# Designing a minibinder against biotin carboxyl carrier protein

The binder covers a patch of loops and short stretches of strand on the biotin carboxyl carrier protein of acetyl-CoA carboxylase from Actinomycetes. The surface is largely nonpolar, with a few polar and charged side chains among the greasy ones.

Target sequence: MNGAGGDITDADVAIVTAPIVGTFYHAPEPGAEPFVAVGNVIDAGATIGIIEAMKLLNPVTADIGGTVARICVGNGEAVEFDQVLVEIAP

Starting binder, 70 residues: MSKEEILELIRRNGEIALRKEGASEEDVERLMRRLDDAYERLRNSASKRELGRALQQVFEDYLDELAARQ

Folding the sequences together gives this model.
């Protein structure tokens, strides 16, 4: 056993998943700065994107704060319910 | 998200969407009842994905009914 370093690397990553089926956008409107980028430090409750569904724009928020490690879905891509959108290193 | 949290999100979105369309309070209450009934029918048998899709379909069907009556 190689001590603590033998654990899986994603054990320290939180995920934000799609709460609704729709189209995922990185920014509040075309041409605007994205809500987050990889390397950004964010607080719990921060908006990380929006999903257009049910004729509404639905903000997607992070349950916990940390550093944005990965943005898993492209801007304007369709997402399924519970699809991973963003990974956060606490 | 829990299945219950999924229901609450879809209820909230449905209410907002209907009110933006000028729907009556009676229509909002009717949609909420349909969403709750579908949830109870499916919560023990459907996956979160299936539940979310079914609830969104209830909303879309209700909008179609309203449009057909106008």
């Amino acid at each position: 056993m190689n001590g603590a370093g033998g654990d899986i690397t994603d054990a320290d990553v939180a995920i934000v998943t799609a709460p609704i089926v729709g189209t995922f956008y990185h920014a509040p409107e075309p041409g605007a700065e994205p809500f987050v980028a990889v390397g950004n430090v964010i607080d719990a409750g921060a908006t990380i994107g929006i999903i257009e569904a049910m004729k509404l724009l639905n903000p997607v928020t992070a349950d916990i704060g940390g550093t944005v490690a990965r943005i898993c879905v492209g801007n304007g891509e369709a997402v399924e319910f519970d699809q991973v959108l963003v990974e956060i290193a606490p | 998200m829990s299945k219950e949290e999924i229901l609450e999100l879809i209820r909230r979105n449905g209410e907002i969407a209907l009110r933006k369309e000028g729907a009556s309070e009676e229509d909002v209450e009717r949609l909420m009842r349909r969403l709750d009934d579908a949830y109870e029918r499916l919560r023990n048998s459907a996956s979160k994905r299936e539940l979310g899709r079914a609830l969104q379909q209830v909303f879309e069907d209700y909008l179609d009914e309203l449009a057909a009556r106008q």

Helices 1 and 3 of the binder face target residues P19, I20, V21, M54, K55 and F81 in the loops, and L56 and N58 in a strand. Every structure and binding outcome here is computed, and none has been measured. Each step modifies the best design so far, called the reference, and its replacements are kept only if predicted binding improves.

## Step 1. I6K/Q56N

Against the target, the I6K/Q56N variant is predicted to perform far worse than the reference. In the reference, binder I6 rests on target F81, while binder Q56 lies against target I20 and M54 and hydrogen-bonds to the backbone of V21. The variant cannot be placed reliably. Lysine brings charge to a nonpolar contact, and asparagine may be too short to reach the backbone; either could be responsible.

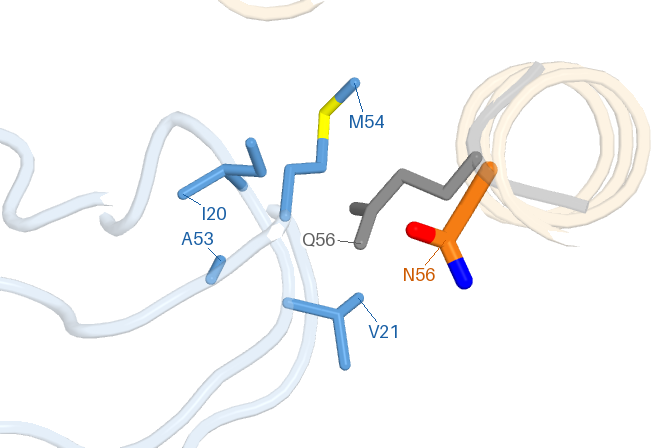
Q56N near target I20, V21, A53 and M54, with the variant laid onto the earlier design's pose (old side chain gray, new one orange, target residues blue). Throughout, dashed lines are the polar contacts of just the one model drawn; only those that persist from model to model count as bonds in the text.

## Step 2. E4R/R11K/K20R

The E4R/R11K/K20R variant is expected to bind more weakly than the reference. Binder E4 and R11 have no lasting contact with the target, and binder K20 only grazes target L56. The variant's position is uncertain, and these sparse contacts do not explain why.

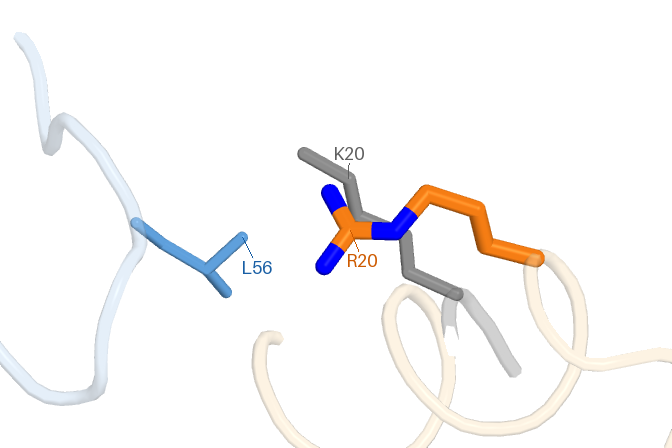
K20R beside target L56.

## Step 3. L35I/G52I/L63M

With L35I/G52I/L63M in place, predicted binding is far stronger than for the reference. Glycine 52 in helix 3 of the binder makes no steady contact, whereas isoleucine there packs against target I20 and F81. Binder M63 meets target K55 as leucine does, position 35 in helix 2 stays out of the interface, and binder R49 loses its packing against F81.

The added nonpolar contact at position 52 is the likeliest source of the gain, although no variant tests it alone. All three replacements pass into the new reference.

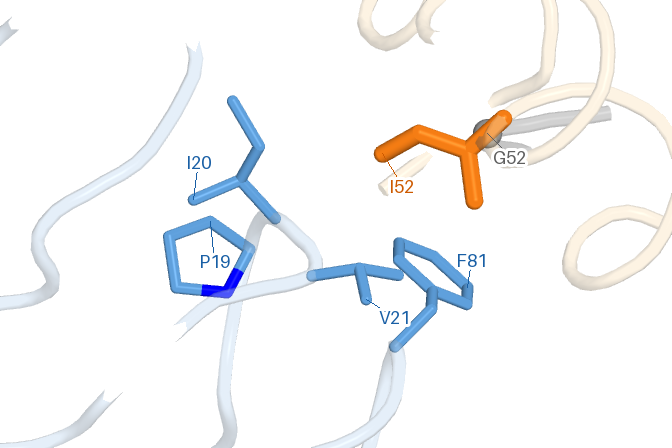
G52I with target P19, I20, V21 and F81.

## Step 4. I6T/L9F/F59M

The I6T/L9F/F59M variant performs far worse than the reference in the prediction. It alters nonpolar contacts on both interface helices: binder I6 on target F81, binder L9 on target P19 and I20, and binder F59 on target M54 and K55. No dependable binding arrangement emerges. Threonine is more polar, phenylalanine bulkier and methionine more flexible than the residues they replace, so each could disturb the fit.

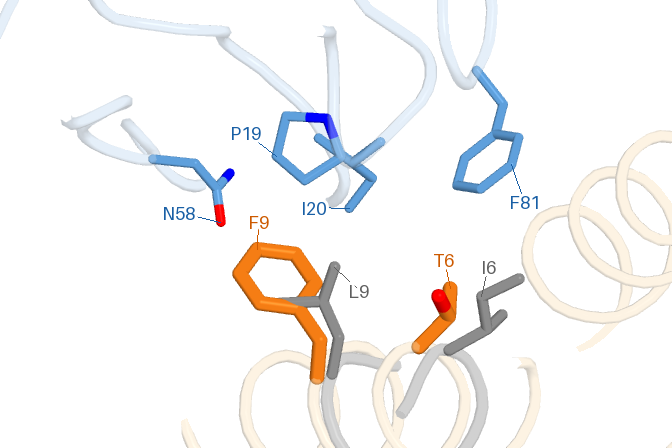
L9F and I6T near target P19, I20, N58 and F81, with the variant laid onto the earlier design's pose.

## Step 5. N13D/R49K

Compared with the reference, the N13D/R49K variant is predicted to bind far more weakly. Binder N13 sits against target M54 and L56 and hydrogen-bonds to N58, while binder R49 merely brushes target E80 and F81. The variant's placement is unresolved. Aspartate is the stronger suspect, since it loses asparagine's hydrogen-bond donor and puts a charge beside nonpolar groups, but R49K cannot be excluded.

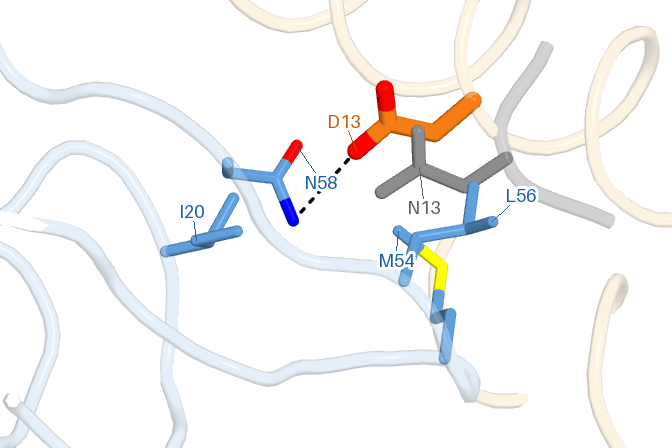
N13D among target I20, M54, L56 and N58.

## Step 6. I10V/R12S

With I10V/R12S in place, modelled binding is stronger than for the reference. Binder V10 keeps the contact that isoleucine makes with target M54, and position 12 has no regular partner on the target before or after. The smaller valine may sit more comfortably, but the contacts leave the gain unexplained. Both replacements are carried forward.

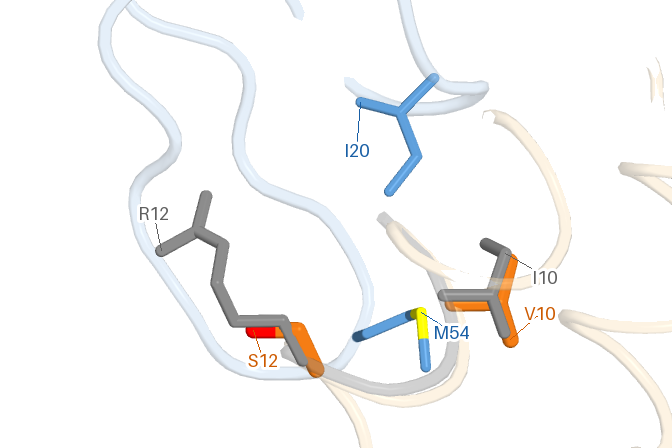
I10V and R12S, shown with target I20 and M54.

## Step 7. G14L

Against the target, the G14L variant is predicted to perform far worse than the reference. Binder G14, in helix 1, lightly touches target M54. With leucine there, the model finds no convincing way to seat the binder. Glycine probably leaves room that M54 needs, so a large side chain would obstruct the approach even though it is nonpolar.

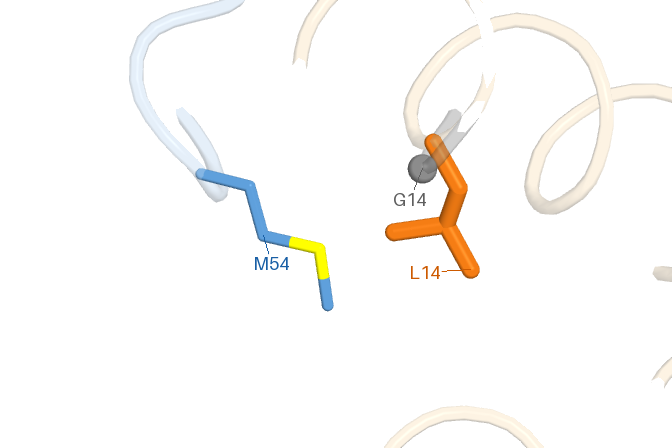
G14L beside target M54.

## Step 8. K20L/R53M/Q56A

The K20L/R53M/Q56A variant is expected to bind far more weakly than the reference. Binder R53 leans on target V21 and forms a salt bridge with E80. Binder Q56 contacts target I20, V21 and M54 and hydrogen-bonds to the V21 backbone, while binder K20 only skims target K55 and L56.

The variant has no well-defined position. Methionine cannot form the salt bridge, nor alanine the side-chain hydrogen bond. These losses plausibly account for the result, though their shares are unknown.

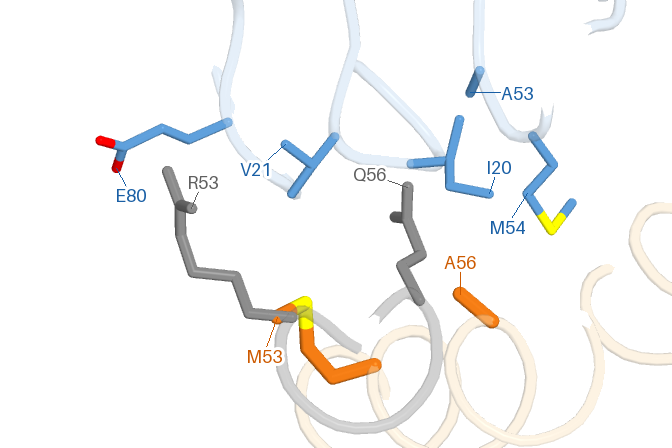
Q56A and R53M with target I20, V21, A53, M54 and E80.

## Step 9. A17S

With A17S in place, predicted binding is stronger than for the reference. Binder A17, in helix 1, makes only glancing contact with target M54 and L56. Serine adds a hydroxyl that hydrogen-bonds to the backbone of M54. This new bond, gained with very little extra bulk, probably explains the improvement. The variant becomes the reference.

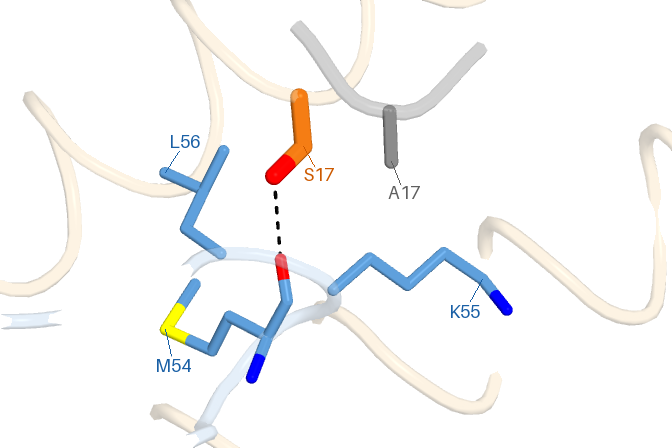
A17S near target M54, K55 and L56.

## Step 10. S17E

The S17E variant performs far worse than the reference in the prediction. The binder gives up the hydroxyl that bonds to the backbone of target M54, and it can no longer be positioned with confidence. Since alanine is tolerated here, losing that bond is unlikely to be the whole cause. Glutamate is probably too long, or its charge too costly to bury.

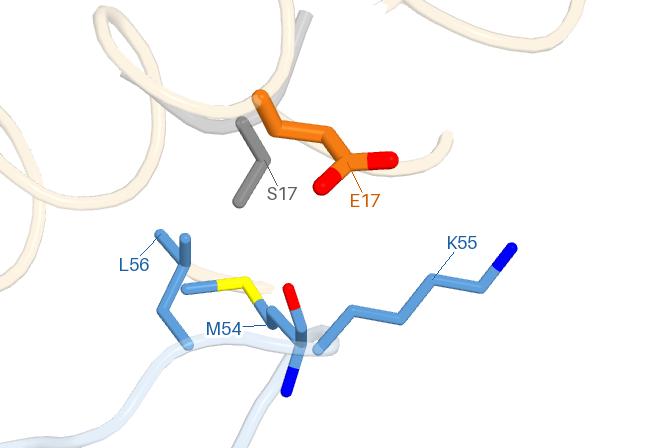
S17E near target M54, K55 and L56.

## Step 11. M1Y

Compared with the reference, the M1Y variant is predicted to bind more weakly. Binder M1, in the N-terminal loop, rests against target P19. Tyrosine keeps that contact and also reaches target F81, so the contacts alone do not account for the decline. Touching more of the target does not guarantee a better design.

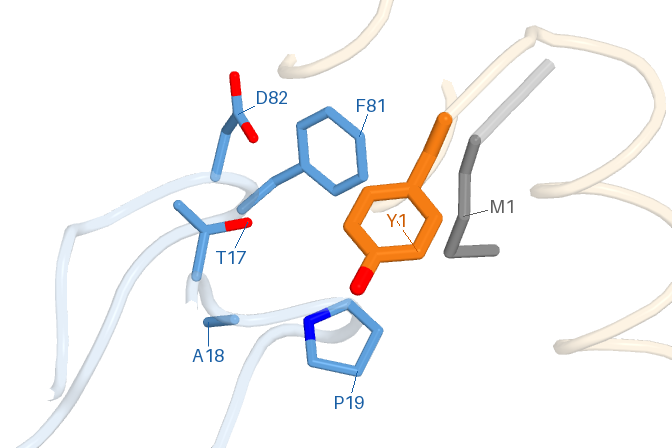
M1Y with target T17, A18, P19, F81 and D82.

## Step 12. L9F

With L9F in place, modelled binding is far weaker than for the reference. Phenylalanine meets target P19 and I20 just as leucine does, but binder Q56, over on helix 3, stops packing against target V21. The larger ring may shift how the binder sits. This result also suggests that L9F could have been enough to cause the decline in step 4.

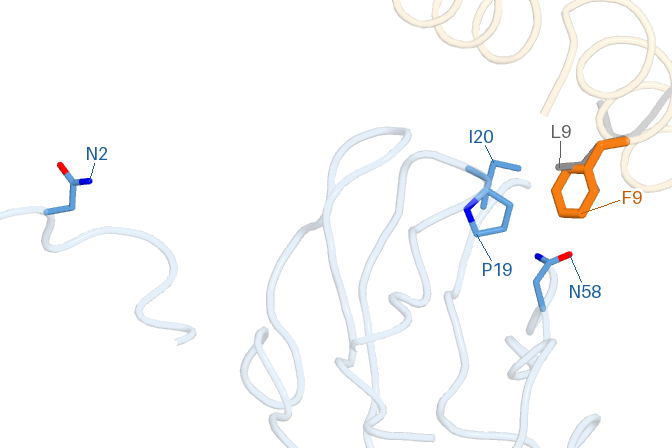
L9F with target N2, P19, I20 and N58.

## Step 13. M1Q/S17N/E60N

Against the target, the M1Q/S17N/E60N variant is predicted to perform far worse than the reference. The replacements affect binder M1 on target P19, the bond from binder S17 to the target M54 backbone, and the faint contact of binder E60 with M54. The resulting complex is too uncertain to interpret. Crowding by asparagine at position 17 would agree with step 10, but the other replacements may contribute.

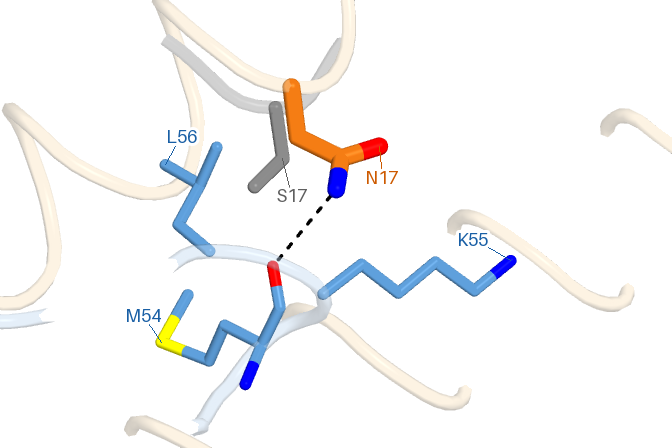
S17N near target M54, K55 and L56.

## Step 14. N13W/R53N

The N13W/R53N variant is expected to bind far more weakly than the reference. Binder W13 spreads across target I20, A53, M54, L56 and N58, but lacks asparagine's hydrogen bond to N58. Binder N53 loses the salt bridge with target E80 and hardly reaches V21. Binder S17 gains contact with target L56. The broader packing apparently fails to compensate for the lost polar interactions, although neither replacement is tested separately.

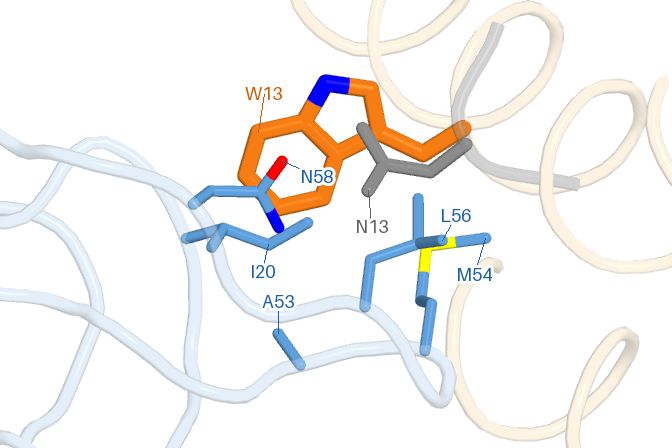
N13W among target I20, A53, M54, L56 and N58.

## Step 15. I16Y/K20S/K48W

With I16Y/K20S/K48W in place, predicted binding is far weaker than for the reference. In the reference, binder I16 lies on target L56, binder K48 lies along target F81, and binder K20 grazes target K55 and L56. The variant yields no trustworthy complex. Its large aromatic rings may crowd places that suit slimmer side chains, but the cause cannot be assigned.

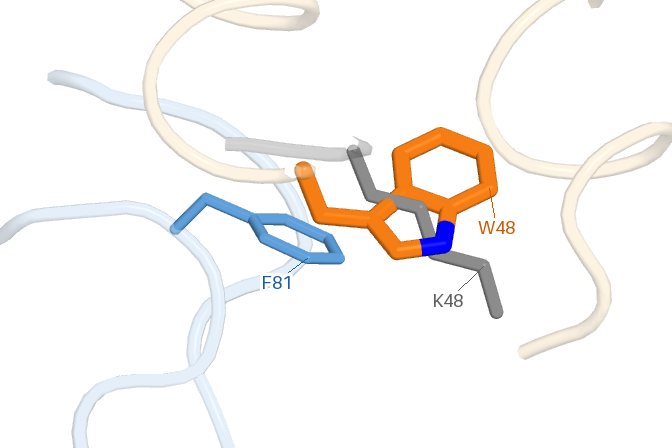
K48W beside target F81.

## Step 16. L9F/E60N

The L9F/E60N variant performs far worse than the reference in the prediction. Binder F9 keeps leucine's contact with target I20 but loses P19, and binder N60 lacks glutamate's marginal contact with target M54. Because L9F alone causes a large decline, it is probably responsible here too. E60N does not rescue it.

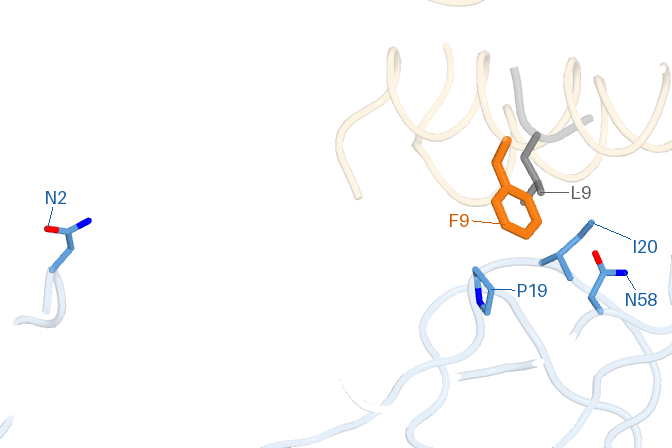
L9F with target N2, P19, I20 and N58.

## The final design

The best design comes from step 9. It carries I10V/R12S/A17S/L35I/G52I/L63M, has a confidently modelled interface, and is predicted to bind far better than the starting design.

Final sequence: MSKEEILELVRSNGEISLRKEGASEEDVERLMRRIDDAYERLRNSASKRELIRALQQVFEDYMDELAARQ

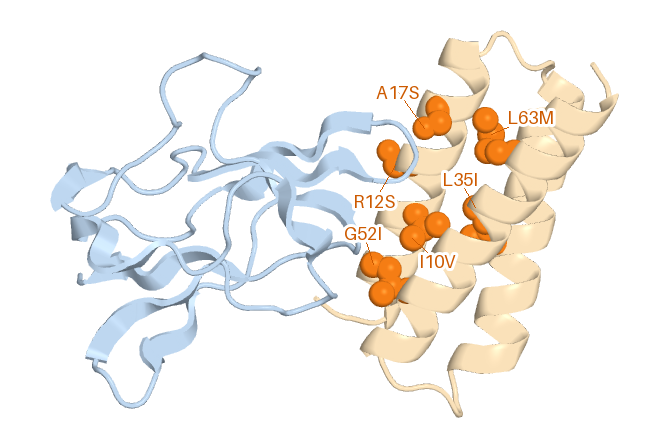
The whole final complex, with the target pale blue, the binder pale orange and the side chains that differ from the start as orange spheres.

## What the target wants from a binder

The predictions favor closely fitted nonpolar side chains. Binder M1, I6, L9 and I52 cover the target's P19, I20 and F81, with binder K48 also lying against F81. Binder V10, I16, F59 and M63 cover target M54, K55 and L56. Leucine is clearly preferred to phenylalanine at position 9, and methionine to tyrosine at position 1. Isoleucine at position 52 accompanies a large predicted gain.

They also favor polar groups with the reach to meet a specific partner: binder S17 with the target M54 backbone, N13 with target N58, Q56 with the target V21 backbone, and R53 with target E80. Only the benefit of S17 is isolated; support for the others comes from combined replacements.

What the predictions most consistently disfavor is extra bulk where the fit appears tight. Beside target M54, they point to glycine at binder position 14 and a small, uncharged residue at 17, preferably serine. They argue against enlarging side chains merely to add contact, especially at the cost of a hydrogen bond or salt bridge.